Interviewer: The target is a DUF7718 domain-containing protein from Candidatus Hakubella thermalkaliphila: MPTQEKWTNRLTHQDRIEVRITKRGKEVLHFSVQYLAEMAGDWKPIMRYDTAHGGPHMDISRPDGTAERRWLKISDPGVALNYAISDIQERWESYRAEYERGRRLK

The starting binder is an antibody Fv, with heavy (HC) and light (LC) chains each numbered sequentially: VH: EVQLQESGPGLAKPSQTLSLTCSVTGSSNFFDSWNWIRKFPGNKLEYMGYIRGQGYTYYNPSLKSQISITRDTSKNHYYLQLNSVTTEDTATYYCARANPDKPGLDVWGTGTTVTVSS VL: DIVLTQSPASLPVSLGQRATISCRASKSVEFYSVNYMHWYQQKPGQPPKPLIYLASKLQSGVPARFSGSGSGTDFTLNIHPVEEEDAATYYCQHSLSGPYTFGGGTKLEIK

A model of the two together, with the target as the first chain:
């Protein structure tokens, strides 16, 4: 019987990671890992890793409402999950800055 | 099949900026990372940082004020800069690839030795 | 930083025998049942050569006499039977979170 796990990691008062995991025992089946940043009173989705649409992939959001998708070539969902969480924990400032640069160029 | 080769000056003086090149043959994936590692005279290994994707970098916090990793995608070259070096930066410098599907450093260059002395 | 402590520092072994190298992490390198510990072999004048990834998975082209085991904080590289070409220094390395760190090395010597 698959189970669901959800948690949030607050990076700062304006930055957080939201994680959703579907497991069977210890085996990760599916996940969604999203980085959100608060800007001008609104929480913006900056980027997401998830396993929807046939496998693990990364979506980087742009201020114009579009997103760039890149497919992870990682066969084990558990390895992909750790990659996703670790990447955001280590590099969220870069993702935020890149998104903010896109807002200024408009 | 990916191959990596480092090149650098061999000798540097304290306070200079150290510049190294990693030349890569073979194809890359957006999520592959290109890593720099150094080995000190006492055989201690230190992970320095990586670059991947469209230029996303990670630096070891202990080096963050000194290190810069960049790339030239047209040449398939990756560059390491280390500012304000001291004799403590004497080491053999390696570049290495990591593939996130099989975590770990799975392809290494041959290494380039840099001696920092007055 | 996660500190990796290898033992022994030097390991003399006879041809055909078993060599066992330990790596202990100051914090767990396990995340959702995956262990982010890797092993490398380095001979003088050469770069490190990958042997084992994710604690127990053999890198391509590595002989089956190499094996890895362990979880959490305690990991082992095992070589059986030891051959002449196995004389080298062996390093463990974790990649759970930055900064990645290496063990201090274990020098395997053929008696």
């Amino acid at each position: 019987m698959p189970t669901q796990e959800k948690w949030t990691n607050r990076l700062t008062h304006q930055d957080r990671i939201e994680v959703r995991i579907t497991k069977r025992g210890k085996e990760v089946l599916h996940f969604s890992v999203q980085y959100l940043a608060e800007m001008a009173g609104d929480w913006k989705p900056i980027m997401r890793y998830d396993t929807a649409h046939g496998g693990p992939h990364m979506d980087i959001s742009r201020p114009d409402g579009t997103a760039e998708r890149r497919w992870l070539k990682i066969s084990d969902p558990g390895v992909a999950l750790n990659y996703a969480i670790s990447d955001i924990q280590e590099r969220w400032e870069s993702y935020r800055a890149e998104y903010e640069r896109g807002r200024r160029l408009k | 099949e990916v191959q990596l080769q480092e090149s650098g000056p061999g000798l540097a003086k304290p306070s200079q900026t150290l510049s190294l090149t990693c030349s890569v043959t073979g194809s890359s994936n957006f999520f592959d990372s290109w890593n720099w590692i150094r080995k000190f005279p006492g055989n201690k290994l230190e992970y320095m940082g990586y670059i991947r994707g469209q230029g996303y970098t990670y630096y070891n916090p202990s080096l963050k004020s000194q290190i810069s990793i960049t790339r030239d995608t047209s040449k398939n070259h990756y560059y390491l800069q280390l500012n304000s070096v001291t004799t403590e930066d004497t080491a053999t410098y390696y570049c290495a690839r990591a593939n996130p599907d099989k975590p770990g450093l799975d392809v290494w260059g041959t290494g380039t030795t840099v001696t920092v002395s007055s | 930083d996660i500190v990796l402590t290898q033992s022994p520092a030097s390991l003399p072994v006879s041809l055909g025998q078993r060599a066992t190298i330990s790596c202990r992490a100051s914090k767990s390198v396990e995340f959702y049942s995956v262990n982010y510990m890797h092993w490398y072999q380095q001979k003088p004048g050469q770069p490190p050569k990958p042997l084992i990834y994710l604690a127990s998975k053999l890198q391509s082209g590595v002989p089956a006499r190499f094996s890895g085991s362990g979880s959490g904080t305690d990991f082992t590289l095992n070589i059986h039977p030891v051959e002449e070409e196995d004389a080298a220094t062996y390093y463990c390395q974790h990649s759970l979170s930055g900064p990645y760190t290496f063990g201090g090395g274990t020098k395997l010597e053929i008696k």

Where does it sit?

Designer: It lies along the target helix bearing Asn82, Tyr83, Asp87, Glu90 and Arg91, reaching neighboring strands and the Leu72 to Ser75 loop. All structures are computed, as is every verdict on whether binding strengthens, weakens or holds. Each variant is compared with the parent, the best design so far.

Interviewer: What do HC Gln54→Asp and HC Asp101→Ser do together?

Designer: Gln54 grazes target Arg70, while Asp101 rests against target Lys73 and Ile74 and hydrogen-bonds to Ser75. Predicted affinity falls. Asp54 forms a salt bridge with target Arg91, but Ser101 keeps only Ile74, and the lost bonds may outweigh the gain.

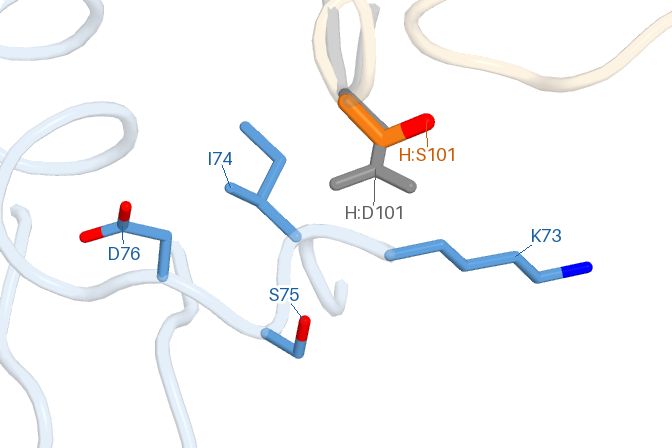
HC Asp101→Ser beside target Lys73, Ile74 and Ser75, with the old side chain gray, the new orange and target residues blue. Here and below, any dashes link polar atoms that lie close in one sampled model; the description keeps to bonds found in a majority of the models.

Interviewer: And HC Phe30→Leu with HC Pro103→Asp?

Designer: Phe30 lies against target Met58 and Arg70, and Pro103 against target Val79. The pair is expected to hurt badly. No reliable pose emerges, so the cause is uncertain, though a charge would poorly suit nonpolar Val79.

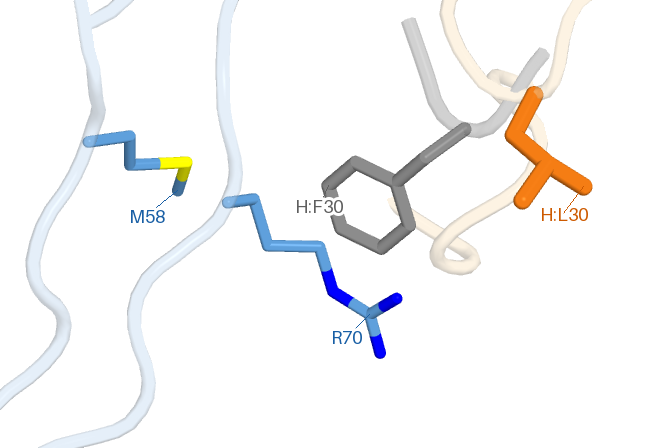
HC Phe30→Leu, overlaid on the parent's pose, near target Met58 and Arg70.

Interviewer: How about HC Arg52→Asp with LC Leu54→Phe?

Designer: Arg52 pairs with target Asp87 and hydrogen-bonds to Tyr83 and Tyr95, close to the like-charged Arg91. Leu54 skims target Val79. This variant is expected to reduce affinity. Phe54 settles against Val79 and Asp52 pairs with Arg91, but Asp52 also approaches Asp87, and that repulsion may contribute.

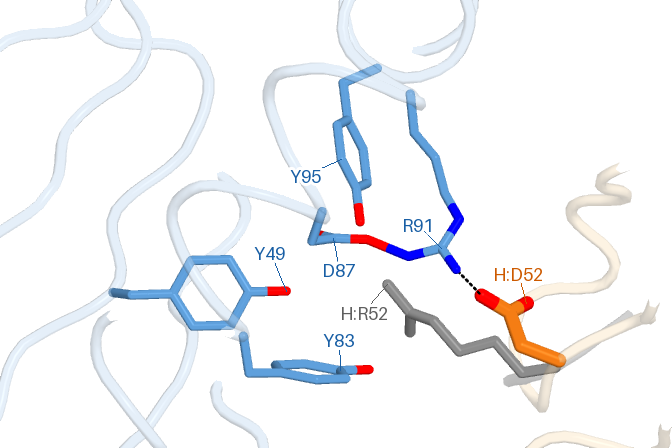
HC Arg52→Asp among target Tyr83, Asp87, Arg91 and Tyr95.

Interviewer: What about HC Tyr50→Leu with LC Tyr32→Trp?

Designer: Tyr50 leans on target Arg91. Tyr32 nestles among target Ile21, Lys23, Val28 and Leu81 and hydrogen-bonds to Glu5. Predicted affinity falls sharply, and the complex cannot be modelled confidently. Tryptophan may fit that pocket poorly, but neither substitution is isolated.

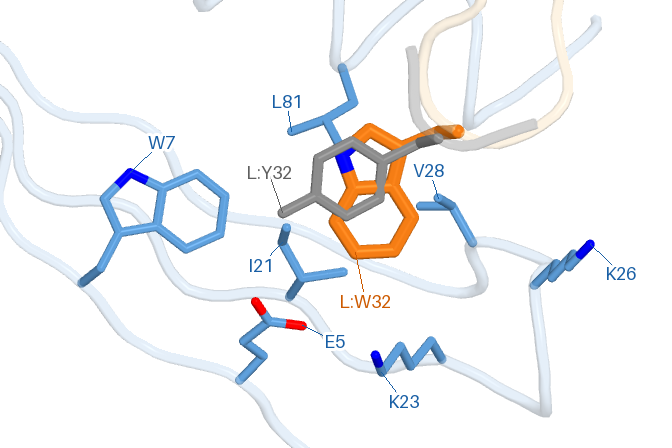
LC Tyr32→Trp with target Glu5, Ile21, Lys23, Val28 and Leu81.

Interviewer: And LC Tyr36→Gln alone?

Designer: Tyr36 rests against target Asn82. The substitution is expected to help, and this variant becomes the parent. Gln36 hydrogen-bonds to Asn82, while LC Phe31 gains a backbone bond to Asn82 and contact with target Trp7. A slimmer amide probably suits the asparagine better than a ring does.

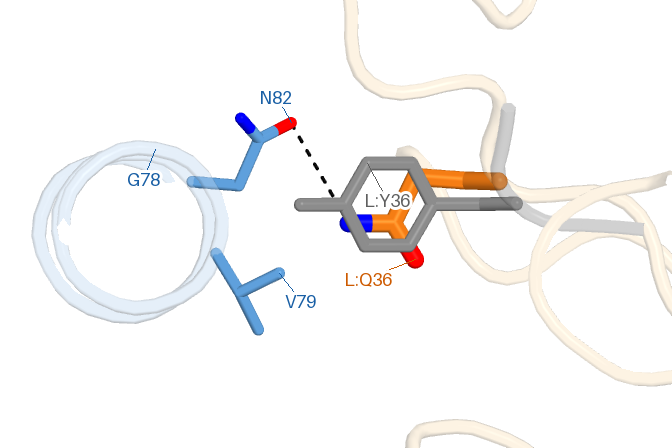
LC Tyr36→Gln near target Gly78, Val79 and Asn82.

Interviewer: What follows from HC Phe31→Asp with LC Tyr100→Leu?

Designer: Phe31 spreads across target Met58, Arg70, Trp71, Leu72 and Tyr83, and Tyr100 hydrogen-bonds to target Glu90. Predicted affinity holds about level, so the parent stays. Leu100 has no lasting contact, but Asp31 forms a salt bridge with Arg70, perhaps offsetting the losses.

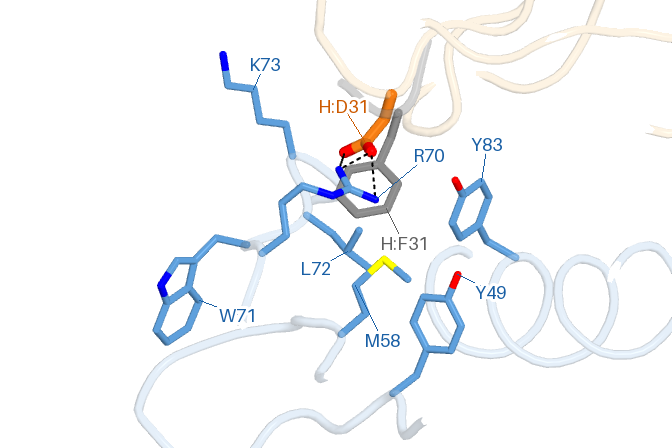
HC Phe31→Asp beside target Met58, Arg70, Leu72 and Tyr83.

Interviewer: What does HC Asp101→Ser do by itself?

Designer: Asp101 bonds to both the backbone and side chain of target Ser75. The change is expected to hurt. Ser101 merely brushes target Lys73 and Ile74, and LC Gln36 loses its bond to target Asn82. Serine is probably too short to replace the carboxylate.

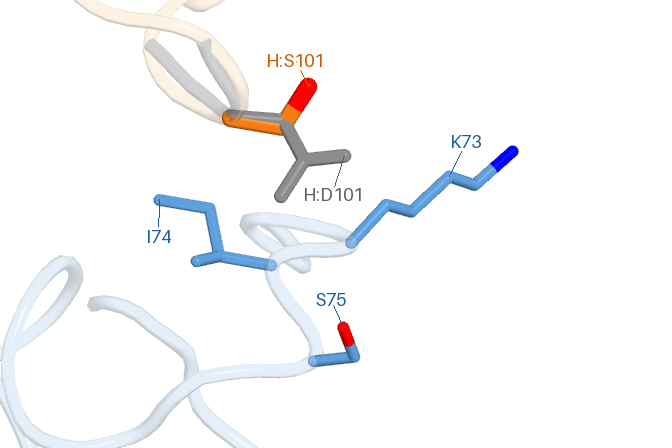
HC Asp101→Ser at target Lys73, Ile74 and Ser75.

Interviewer: And HC Arg52→Asn?

Designer: In this parent, Arg52 pairs with target Asp87, bonds to Tyr83 and lies against Arg91. Predicted affinity is essentially unchanged, although Asn52 makes no persistent contact. Relief of the repulsion from Arg91 may balance the lost salt bridge.

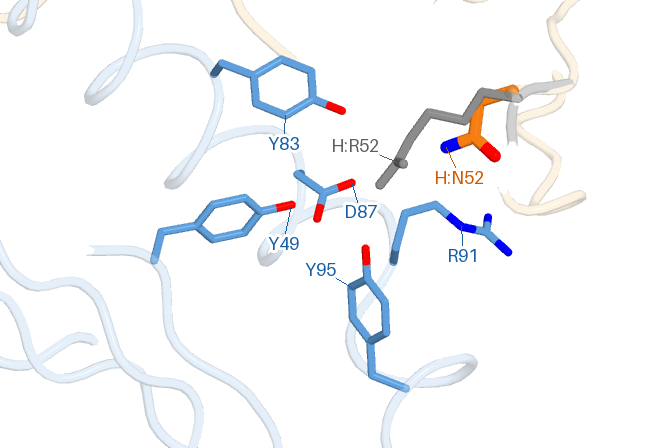
HC Arg52→Asn near target Tyr83, Asp87 and Arg91.

Interviewer: How does HC Tyr50→Asn fare?

Designer: Tyr50 now hydrogen-bonds to target Glu90 as well as touching Arg91. The substitution is expected to make little difference. Asn50 bonds to Arg91 instead, apparently an even trade.

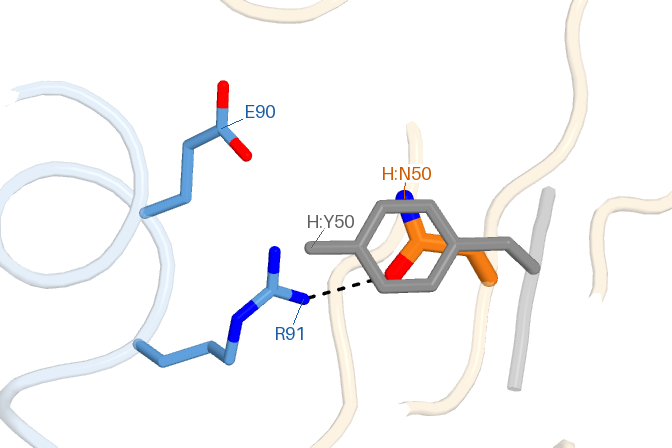
HC Tyr50→Asn beside target Glu90 and Arg91.

Interviewer: What about HC Phe31→Leu with LC Ser97→Gly?

Designer: Phe31 covers the target patch from Met58 to Tyr83, and Ser97 lightly touches target Ser86 and Glu90. Together they are expected to reduce affinity greatly. Leu31 retains only Leu72 and Tyr83, while LC Gly98 and LC Tyr100 lose their bonds to Glu90. Glycine may loosen that loop, and leucine offers no salt bridge in compensation.

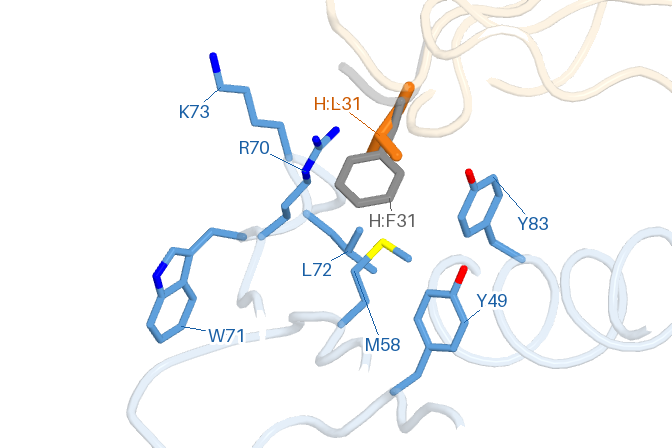
HC Phe31→Leu with target Met58, Arg70, Leu72 and Tyr83.

Interviewer: And LC Tyr32→Leu?

Designer: Tyr32 fills its pocket, here bonding to both target Glu5 and Trp7. Predicted affinity falls steeply. Of those pocket residues, Leu32 reaches only Leu81, and LC Phe31 loses Trp7. The pocket seems to need the ring's reach together with its hydroxyl.

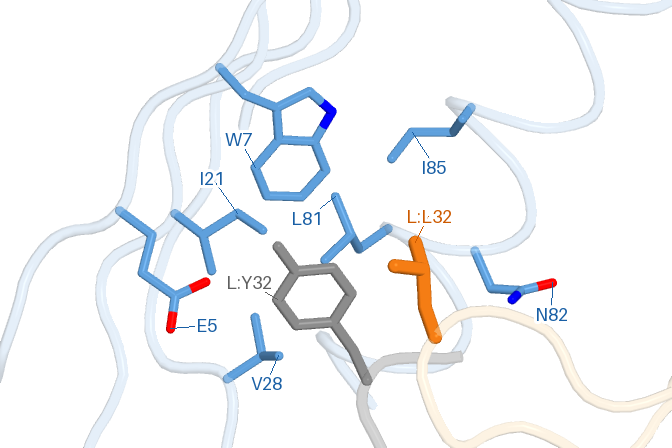
LC Tyr32→Leu among target Glu5, Trp7, Ile21, Val28 and Leu81.

Interviewer: What happens with HC Pro100→Tyr and LC Leu96→Ser?

Designer: Pro100 sits against target Ile74 and Tyr83, while Leu96 grazes target Asn82 and Ser86. The combination is expected to hurt severely. Without a trustworthy pose, crowding by tyrosine or a reshaped loop is only a guess.

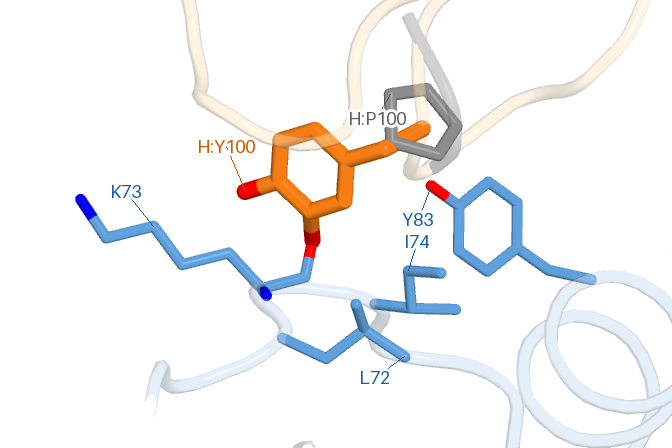
HC Pro100→Tyr near target Ile74 and Tyr83.

Interviewer: How about HC Asp101→Val?

Designer: Asp101 holds the target's Lys73 to Ser75 stretch. Valine is expected to reduce affinity. It only skims Lys73 and Ile74 and, like serine, makes no bond to Ser75, which suggests those bonds matter.

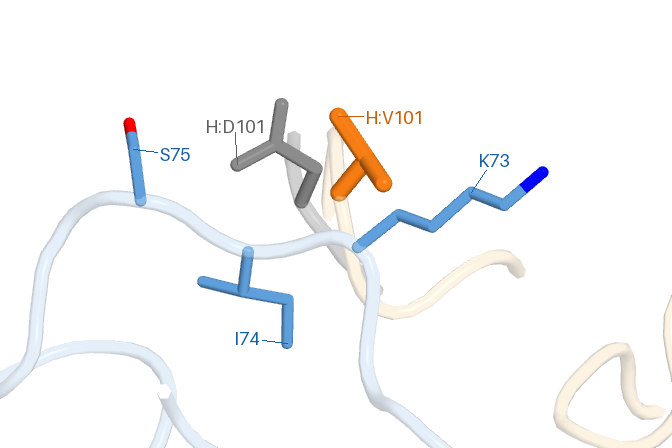
HC Asp101→Val beside target Lys73, Ile74 and Ser75.

Interviewer: And HC Phe31→Met with HC Asp101→Lys?

Designer: Phe31 touches target Leu72 and its surroundings, and Asp101 the adjoining loop residues. Predicted affinity falls a long way, and the binder adopts a different pose. Met31 meets target Ile17 and Ile85, and Lys101 meets target Arg10 and Leu11. A positive charge facing Lys73 may disfavor the original arrangement.

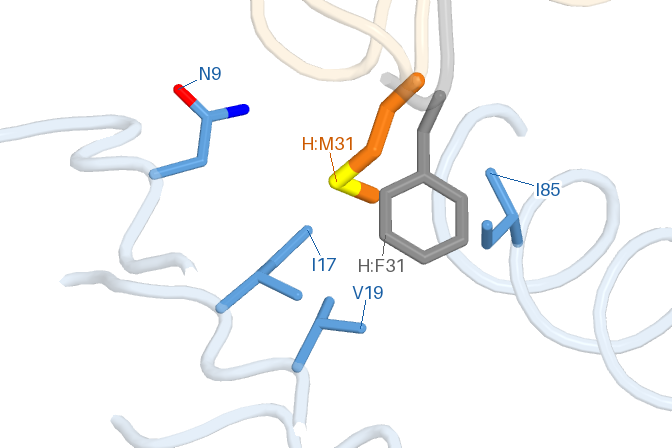
HC Phe31→Met, with the parent overlaid on the variant's pose, near target Ile17 and Ile85.

Interviewer: What of HC Phe31→Ile with HC Pro100→Met?

Designer: Both old residues touch target Tyr83, with Phe31 extending to Met58 and Arg70, and Pro100 to Ile74. This pair is expected to hurt. Met100 keeps proline's partners, but Ile31 shifts toward target Lys73 and Ile74, leaving Met58 and Arg70. Either that shift or the loss of proline's rigidity could be responsible.

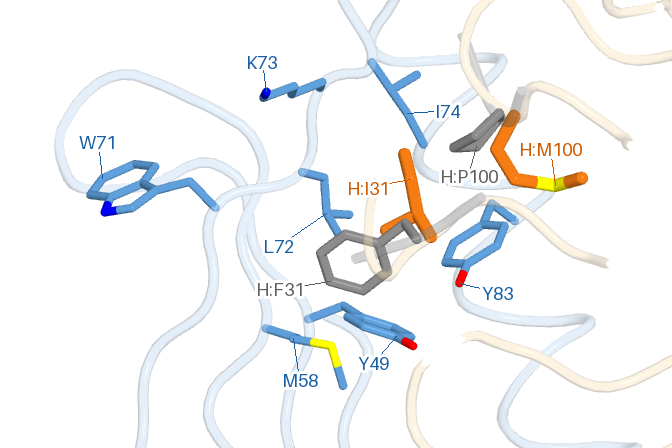
HC Phe31→Ile and HC Pro100→Met around target Met58, Lys73, Ile74 and Tyr83.

Interviewer: And LC Phe31→Tyr?

Designer: This phenylalanine contacts target Trp7, Asn82 and Ile85. Predicted affinity falls. Tyr31 keeps Asn82 and Ile85 but loses Trp7, perhaps because the added hydroxyl displaces the ring without finding a partner.

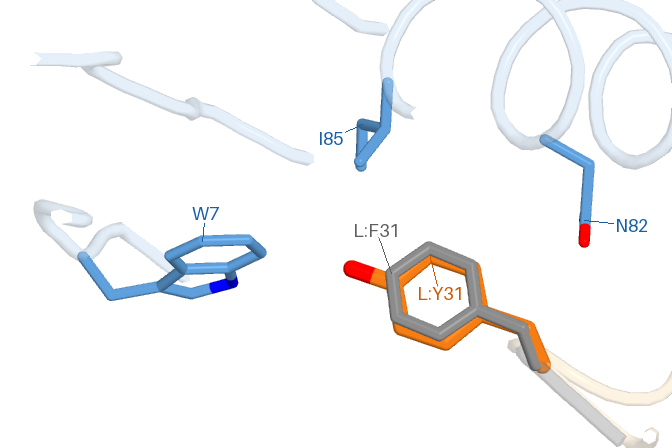
LC Phe31→Tyr with target Trp7, Asn82 and Ile85.

Interviewer: What about HC Asn29→Asp with HC Thr57→Ala?

Designer: Asn29 just reaches target Lys73, and Thr57 just reaches target Arg91. The pair is expected to enhance affinity and is carried forward. Both contacts remain faint, though HC Gln54 gains a hydrogen bond to target Tyr95. Attraction between Asp29 and Lys73 is plausible, but the direct contacts do not explain the gain, and neither substitution can take sole credit.

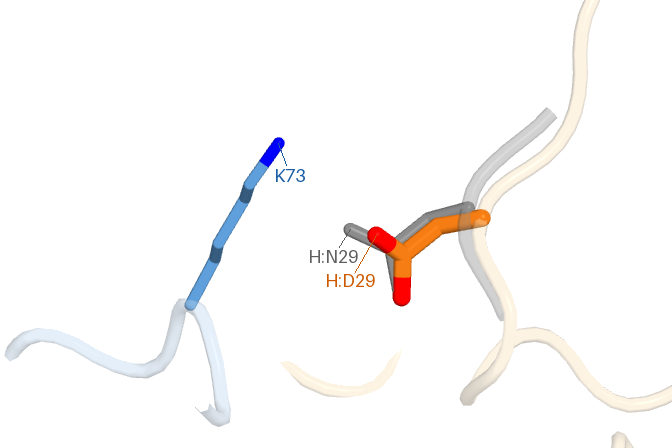
HC Asn29→Asp near target Lys73.

Interviewer: Which design comes out best overall?

Designer: That last variant, combining LC Tyr36→Gln, HC Asn29→Asp and HC Thr57→Ala. Its predicted affinity is far above the start's, and its interface is confidently modelled: VH: EVQLQESGPGLAKPSQTLSLTCSVTGSSDFFDSWNWIRKFPGNKLEYMGYIRGQGYAYYNPSLKSQISITRDTSKNHYYLQLNSVTTEDTATYYCARANPDKPGLDVWGTGTTVTVSS VL: DIVLTQSPASLPVSLGQRATISCRASKSVEFYSVNQMHWYQQKPGQPPKPLIYLASKLQSGVPARFSGSGSGTDFTLNIHPVEEEDAATYYCQHSLSGPYTFGGGTKLEIK

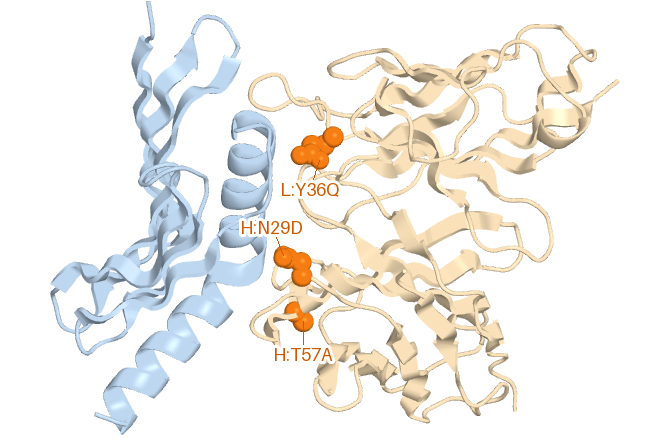
The final complex, with the target pale blue, the binder pale orange and side chains differing from the start as orange spheres.

Interviewer: So what does this target want from a binder?

Designer: The predictions favor tyrosine at LC 32, filling the pocket by target Glu5 and Leu81, and phenylalanine at LC 31, against target Trp7 and Ile85. They favor glutamine at LC 36 to bond with target Asn82, and aspartate at HC 101 to bond with target Ser75. HC Asp29 and HC Ala57 are favored as a pair.

HC 50 and HC 52 each tolerate asparagine. HC 31 appears to suit either a broad ring or an aspartate paired with target Arg70. On weaker evidence from paired substitutions, keep HC Phe30, HC Pro100 and HC Pro103, and avoid aliphatic residues at HC 31 and an acid at HC 52 beside target Asp87. Most clearly, the predictions disfavor shrinking LC Tyr32 to leucine, adding a hydroxyl to LC Phe31, or removing the carboxylate of HC Asp101.